Client: Here is the target, an anti-anti-sigma factor from Longispora: MLRLVDGGERVTLVGRLDGQTVAGIREQLHAALAEGHGPLVVELSAVDIIDAAGLGMLVAAQQKAVRAGRRIVLRGTPARFARLLRATRLDRVLPDERALLAA

And the starting nanobody: QVKLQQSGGGLVQPGGSLRLSCAASESISSAIITGWYRQAPGNQRELVATIRIDGYTDYADSVKGRFTISRDNAKNTVYLQMNNLEPGDTAVYYCNLQVLRGGGDGAEYWGQGTQVTVSS

This is the structural model for those sequences.
């Protein structure tokens, strides 16, 4: 089950971020980007599974956010996903909240 | 809450330079992204440059190599150095500050705008 928080500034994803769920999540992220202002925080602490389709969708959403003058920031990134982001060098594209605030 | 005061615009000849400044009323140490946008009459506002708190910069293709964004947290100020200006750079320039607070609430602030005019 995937849940978005209203207001367009924060969304919470639950369960799977994979080929079966990316289309619905993408639409909700796009709606949140159009509704809110400033950074969009994507909370991942309740996400169990993330695959390549899920990663690709998040990267594409970041490109859309940038065109709209916004940025996606990840929160609660599971350790396996954080390692994947570093290994693919996508941690610059999809920055973690704690890393940004520590800079 | 945060107020942004812009300065540094004006009239300049083609090939000239200007430095835009955007001073914040409060510390910008929590501003995860700062940037500059511009809007010419009859056009939509467009991104010019951004700088993240970690130093990562991004530029519009039309200004790469000519414009440099920087931030000085000690002075609570963001800068845009504009070199080799062209008539197509004529626009109102707006600075933007995106803040991320603990607890997940973000905020966005805009400066009042400053006119840059490049004419021969």
């Amino acid at each position: 089950m995937l849940r978005l928080v209203d207001g367009g500034e924060r969304v919470t994803l639950v369960g799977r971020l994979d080929g079966q769920t990316v289309a619905g999540i993408r639409e909700q992220l796009h709606a949140a980007l159009a509704e809110g202002h400033g950074p969009l925080v994507v909370e991942l602490s309740a996400v169990d599974i993330i695959d390549a389709a899920g990663l690709g969708m998040l990267v594409a959403a970041q490109q859309k956010a940038v065109r709209a003058g916004r940025r996606i920031v990840l929160r609660g990134t599971p350790a396996r996903f954080a390692r994947l982001l570093r290994a693919t060098r996508l941690d610059r594209v999809l920055p973690d909240e704690r890393a940004l605030l520590a800079a | 809450q945060v107020k942004l005061q812009q300065s540094g615009g004006g009239l300049v000849q083609p090939g000239g330079s200007l430095r835009l400044s955007c001073a914040a009323s409060e510390s910008i140490s929590s501003a995860i992204i700062t940037g500059w946008y511009r809007q010419a009459p009859g056009n939509q506002r467009e991104l010019v440059a951004t700088i993240r708190i970690d130093g990562y910069t991004d530029y519009a293709d039309s200004v790469k190599g000519r414009f440099t964004i920087s931030r000085d947290n000690a002075k609570n100020t963001v800068y845009l150095q504009m070199n080799n200006l062209e008539p197509g750079d004529t626009a109102v320039y707006y600075c933007n500050l995106q803040v991320l607070r603990g607890g997940g609430d973000g905020a966005e602030y805009w400066g009042q705008g400053t006119q840059v005019t490049v004419s021969s």

How does it sit?

Consultant: Its CDR1 lies against target P39, R71 and L100, and CDR2 against target R71, R92, P95 and L100. CDR3 reaches target R10, H37 to P39, G69 and E97. Numbering is sequential along each chain, with no antibody scheme. All structures and binding effects here are computational predictions, not measurements.

Client: Binder I33 rests against target R71, and binder I53 against target L100. Is I33K/I53K predicted to be better, worse or a tie?

Consultant: Worse, with no reliable pose. Placing positive charges beside an arginine and a leucine is probably unfavorable, though either could be responsible.

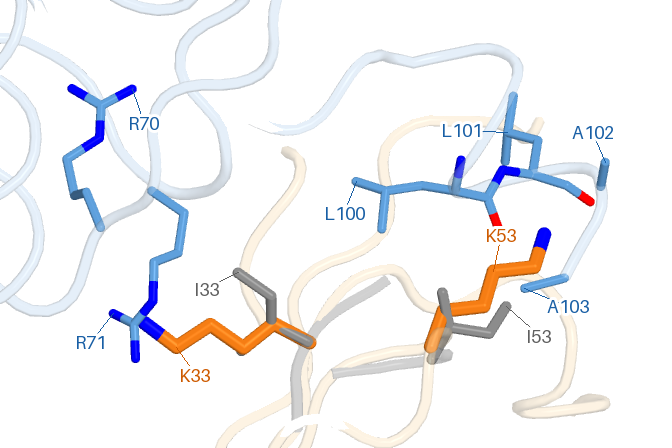
I33K/I53K near target R71 and L100, with old side chains gray, new ones orange and target residues blue. Here and below, any dashes link polar atoms that lie close in one sampled model; the text goes by what most predictions agree on, which may be fewer bonds.

Client: Binder V99 grazes target P39, and the backbone of binder G103 hydrogen-bonds to target R10. Would V99F/G103Y disrupt modelled binding?

Consultant: Yes, it is predicted to weaken, and the placement becomes uncertain. Tyrosine may restrict a bend that glycine allows, but the substitutions aren't separated here.

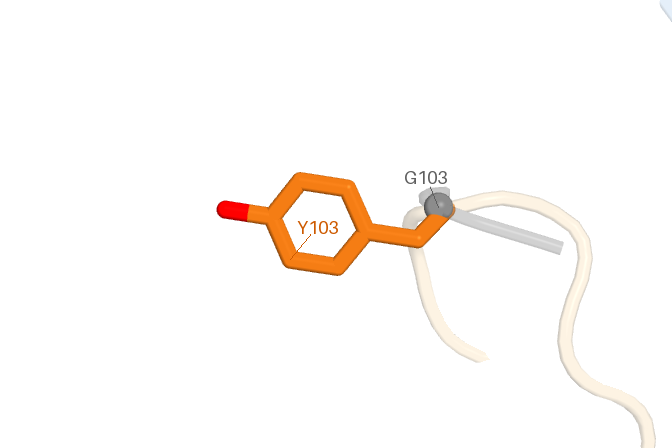
G103Y, with no target residue close enough to draw.

Client: Binder I32 touches target P39 and L100, while the binder's own L100 touches target E97. Does predicted binding survive I32F/L100A intact?

Consultant: No, it weakens, and no dependable pose emerges. Phenylalanine may crowd its site, while alanine gives up nonpolar surface.

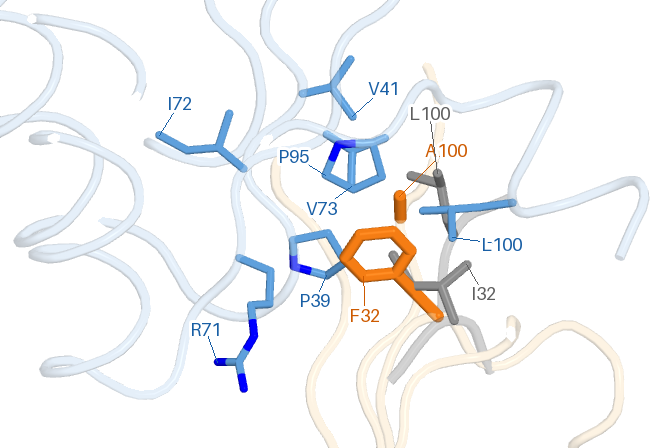
I32F/L100A among target P39, V41, P95 and L100.

Client: Binder V99 skims target P39, and binder D105 has no steady partner. In the model, does V99F/D105S tighten or loosen the complex?

Consultant: It tightens it, and this mutant becomes the parent sequence. F99 still only skims P39, while S105 brushes target D6 and E9. Removing a negative charge near those acids may help, though neither substitution is isolated. V99F's presence here also casts suspicion on G103Y in the earlier pair.

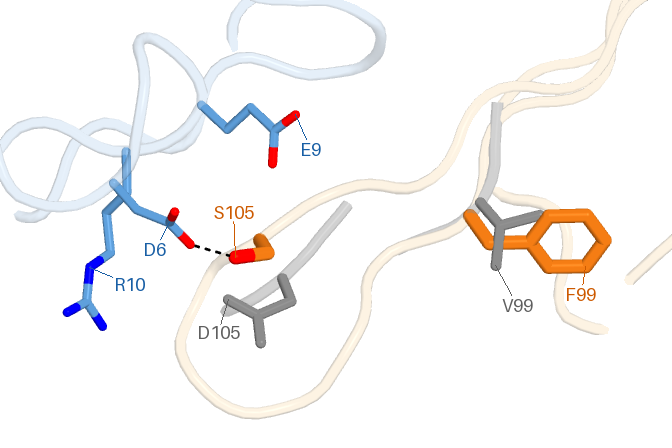
V99F/D105S near target D6, E9 and R10.

Client: Binder I53 sits against target L100, and binder F99 grazes target P39. How would you tag I53L/F99W: better, worse or tie?

Consultant: Predicted much worse, without a trustworthy pose. Both keep their nonpolar character, so leucine's different branching or tryptophan's bulk may be the problem.

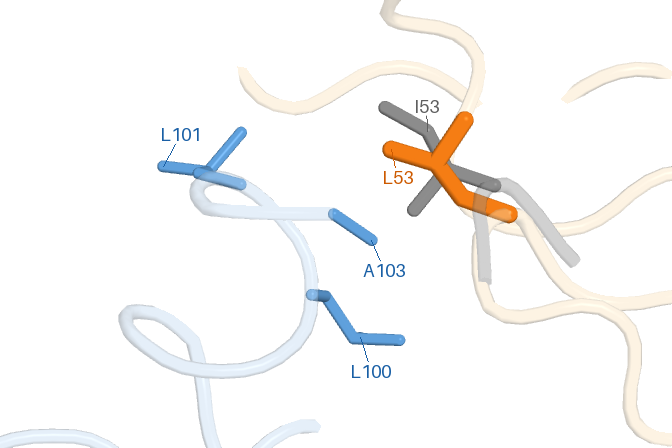
I53L beside target L100, L101 and A103.

Client: Take binder I53 again, on target L100, plus binder R101, which has no lasting contact. Would I53R/R101L disrupt binding?

Consultant: Yes, severely in the model, which finds no clear placement. Lysine, leucine and arginine at 53 all appear in weaker mutants. Isoleucine's shape may suit that spot, although each replacement comes with a second substitution.

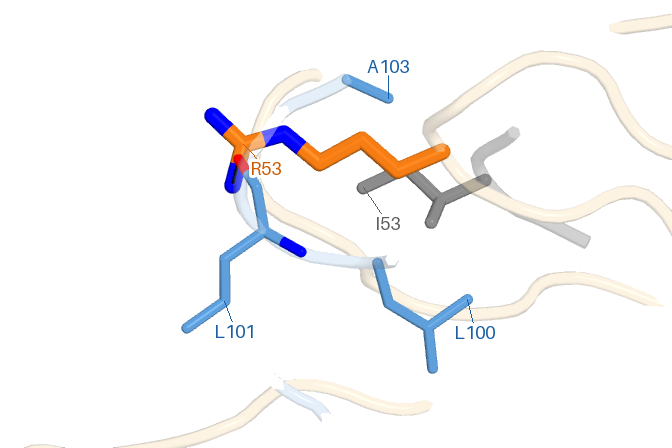
I53R beside target L100, L101 and A103.

Client: Binder Q98 lies on target G38 and P39 and hydrogen-bonds to the target's G69 backbone. Binder E108 also meets G38. Does binding survive Q98W/E108T?

Consultant: No, predicted binding falls sharply and the pose is unresolved. Tryptophan probably can't reproduce glutamine's bond in that space, and threonine may be too short to reach G38.

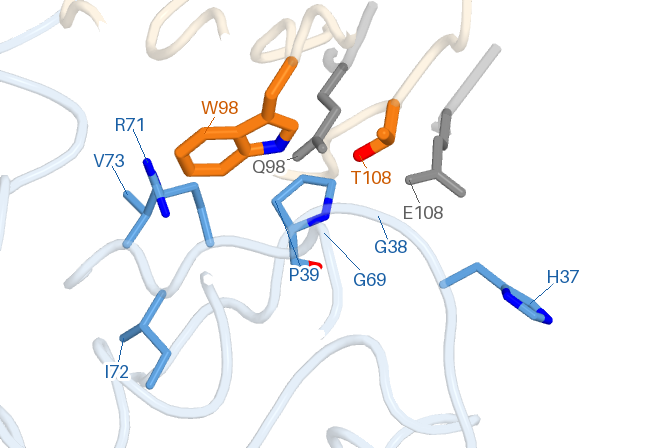
Q98W/E108T near target H37, G38, P39 and G69.

Client: Binder R52 hydrogen-bonds to the backbone of target R92 and leans on target P95. Binder G106 brushes target E9 and P39. Does R52S/G106H tighten or loosen the modelled complex?

Consultant: It loosens it greatly, leaving no convincing pose. Serine likely lacks the reach for arginine's contacts, and histidine may crowd the loop.

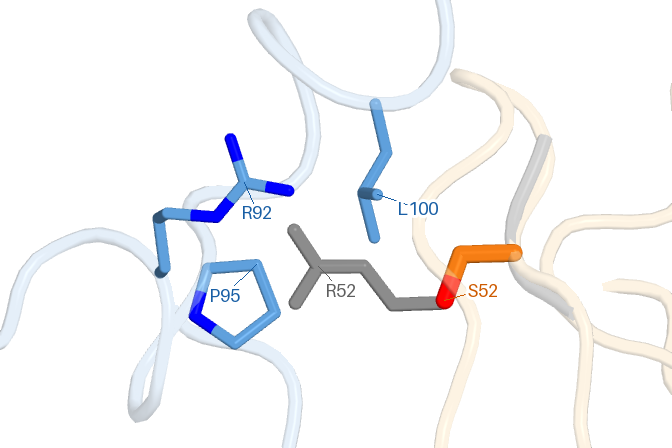
R52S near target R92, P95 and L100.

Client: Binder L100 now contacts target P39 and E97, and binder E108 contacts target G38. Better, worse or tie for L100R/E108L?

Consultant: Far worse by prediction, with no settled placement. Arginine might seem a match for E97, but the site may prefer a compact nonpolar group. Losing the polar side chain at 108 could also explain it.

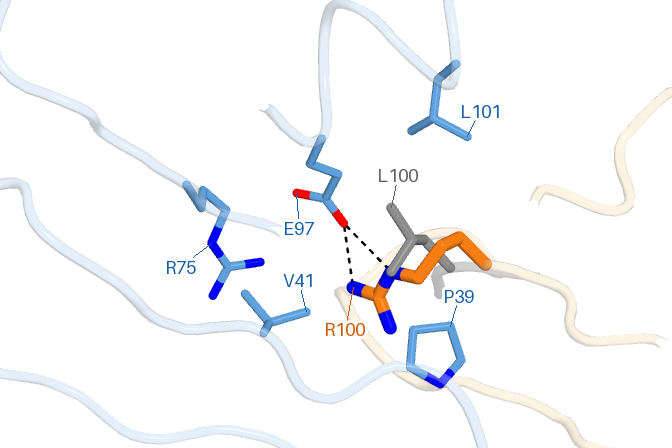
L100R near target P39, R75, E97 and L101.

Client: Binder I33 rests on target R71, and binder G103 now only grazes target R10 and R75. Would I33T/G103R disrupt binding?

Consultant: No, it greatly enhances predicted binding and becomes the parent sequence. T33 hydrogen-bonds to R71, while R103 finds no steady partner. Binder Y37 gains a bond to the target's V66 backbone, and binder R52 settles against R71 despite their like charges. Threonine keeps isoleucine's branching but adds a hydroxyl to accept arginine's hydrogen bond. That is a plausible cause, though R103 could contribute indirectly.

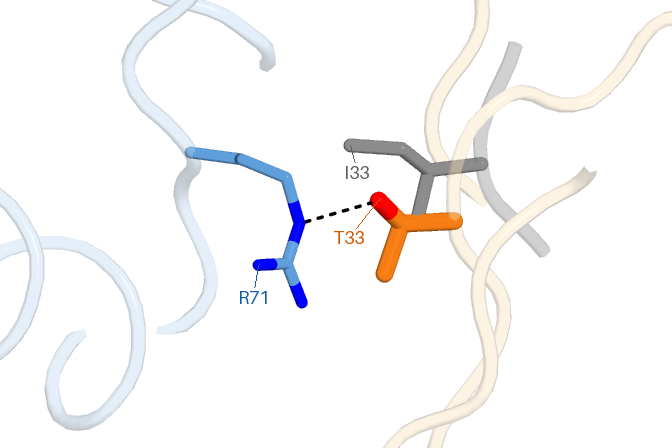
I33T beside target R71.

Client: Binder I32 sits on target P39, which binder F99 touches lightly. Does predicted binding survive I32L/F99L intact?

Consultant: No, it weakens greatly, and the nanobody docks differently. L32 lies against target L55, L84, T88 and L90, and L99 grazes L84. The original side-chain shapes may help hold the loops for the site around P39.

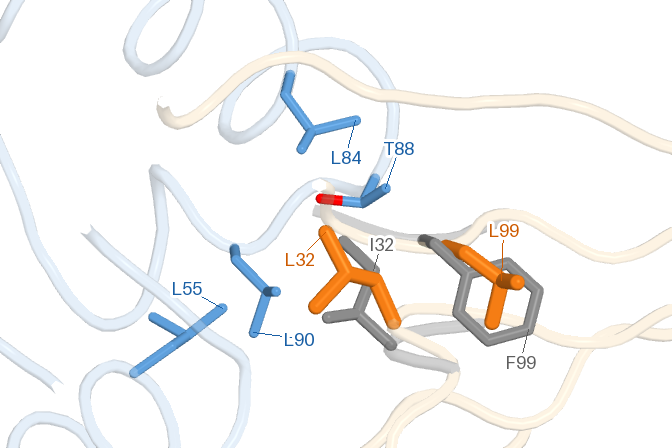
I32L/F99L with target L55, L84, T88 and L90.

Client: Binder L100 contacts target P39, E97 and L101, while binder G102 has no regular contact. Does L100I/G102L tighten or loosen the model's complex?

Consultant: It loosens it a great deal, and no pose is credible. The loop may need glycine's flexibility at 102, but this pair alone can't show that.

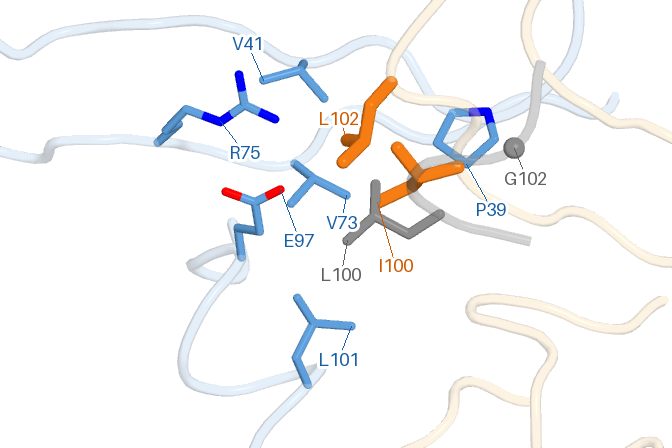
L100I/G102L near target P39, E97 and L101.

Client: Binder T33 hydrogen-bonds to target R71, and binder G55 just reaches target R92. Which tag fits T33I/G55V: better, worse or tie?

Consultant: Predicted much worse, with the placement in doubt. Isoleucine removes the bonding hydroxyl, and valine may strain the CDR2 turn.

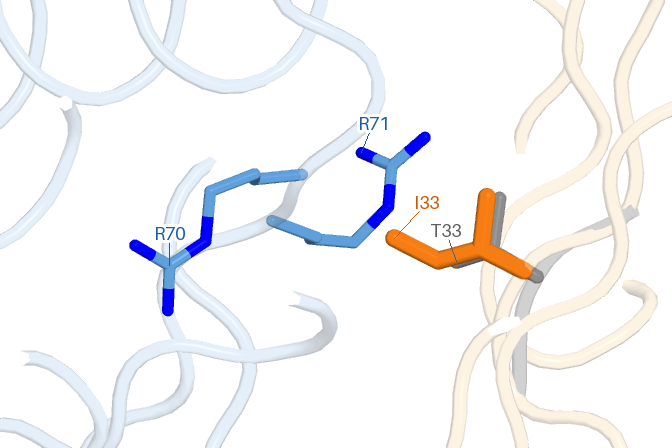
T33I near target R70 and R71.

Client: Binder D58 forms a salt bridge with target R71 and touches target V66. Binder R101 has no stable partner. Would D58N/R101S disrupt binding?

Consultant: Yes, heavily in the prediction, with no firm pose. Asparagine keeps aspartate's size but loses the charge that pairs with R71. That seems the likelier cause, although both mutants that replace R101 fare badly.

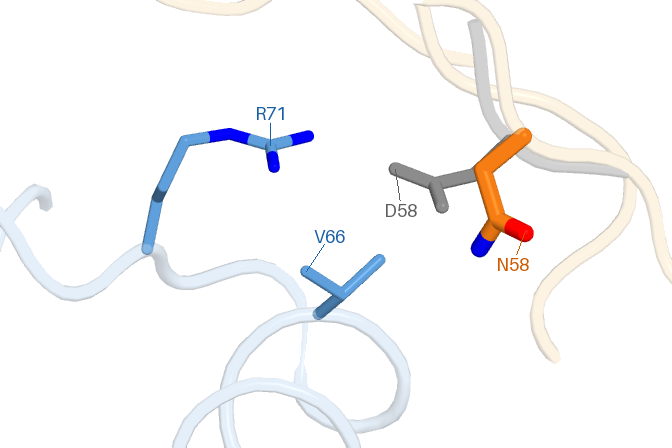
D58N beside target V66 and R71.

Client: With binder T33 bonded to target R71, and binder L100 against target P39, E97 and L101, does binding survive T33I/L100F?

Consultant: No, the computed loss is large and the pose indeterminate. Both returns to I33 go badly, which supports a role for the hydroxyl, but phenylalanine could also be too bulky at 100.

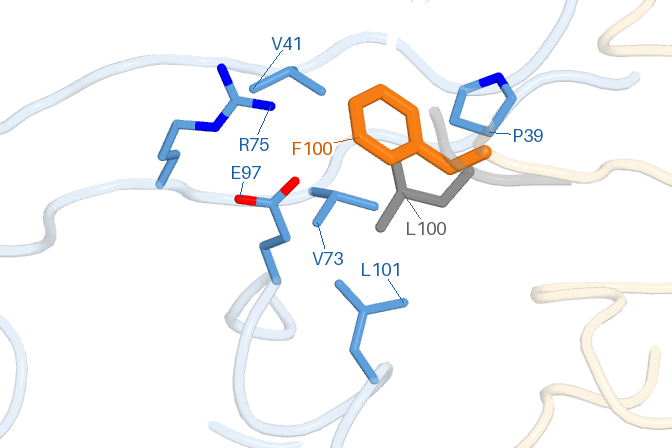
L100F near target P39, V41, E97 and L101.

Client: Binder L100 has those same partners, and binder A107 brushes target H37, G38 and P39. Does L100I/A107G tighten or loosen the modelled complex?

Consultant: Neither; it is about unchanged, so the parent sequence stays. I100 keeps P39 and E97 but loses L101, G107 still brushes G38 and P39, and binder Y56 loses target V93. Isoleucine appears tolerable at 100, which points to G102L as the earlier difficulty.

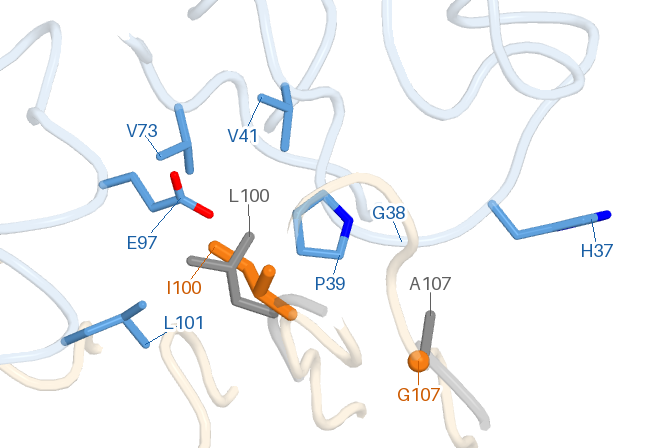
L100I/A107G near target H37, G38, P39 and E97.

Client: Which design is best overall?

Consultant: The one carrying I33T/V99F/G103R/D105S, predicted to bind far better than the start, with a confidently modelled interface: QVKLQQSGGGLVQPGGSLRLSCAASESISSAITTGWYRQAPGNQRELVATIRIDGYTDYADSVKGRFTISRDNAKNTVYLQMNNLEPGDTAVYYCNLQFLRGRGSGAEYWGQGTQVTVSS

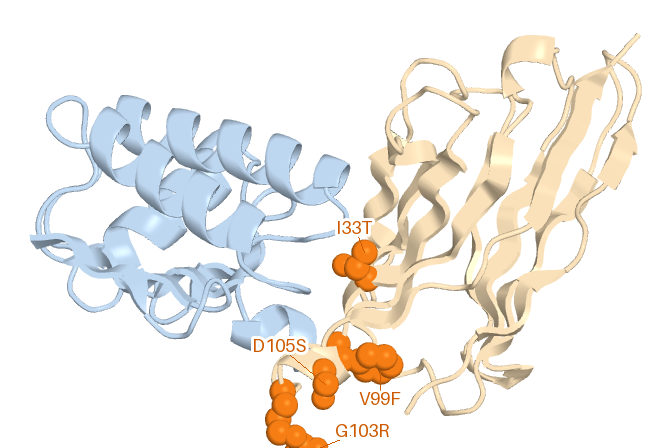
The final complex, with the target pale blue, the binder pale orange and side chains that differ from the start as orange spheres.

Client: What does this target want from a binder?

Consultant: The predictions favor polar partners around target R71: hydroxyls at binder T33 and T50, and an acid at D58. Binder R52 reaches the backbone of target R92, whose side chain pairs with binder D54 and lies against binder Y56. Binder Y37, Q98 and E108 hydrogen-bond to exposed target backbone at V66, G69 and G38.

They also favor branched nonpolar side chains: binder I32 on target P39, binder I53 on target L100, and leucine or isoleucine at binder 100 against target P39 and E97.

They disfavor added bulk or positive charge at those nonpolar positions, loss of R71's partners, and possibly larger residues at binder glycines 55, 102 and 106. Even isoleucine-to-leucine swaps at 32 and 53 look risky. Since substitutions come in pairs, each single-position preference remains an inference.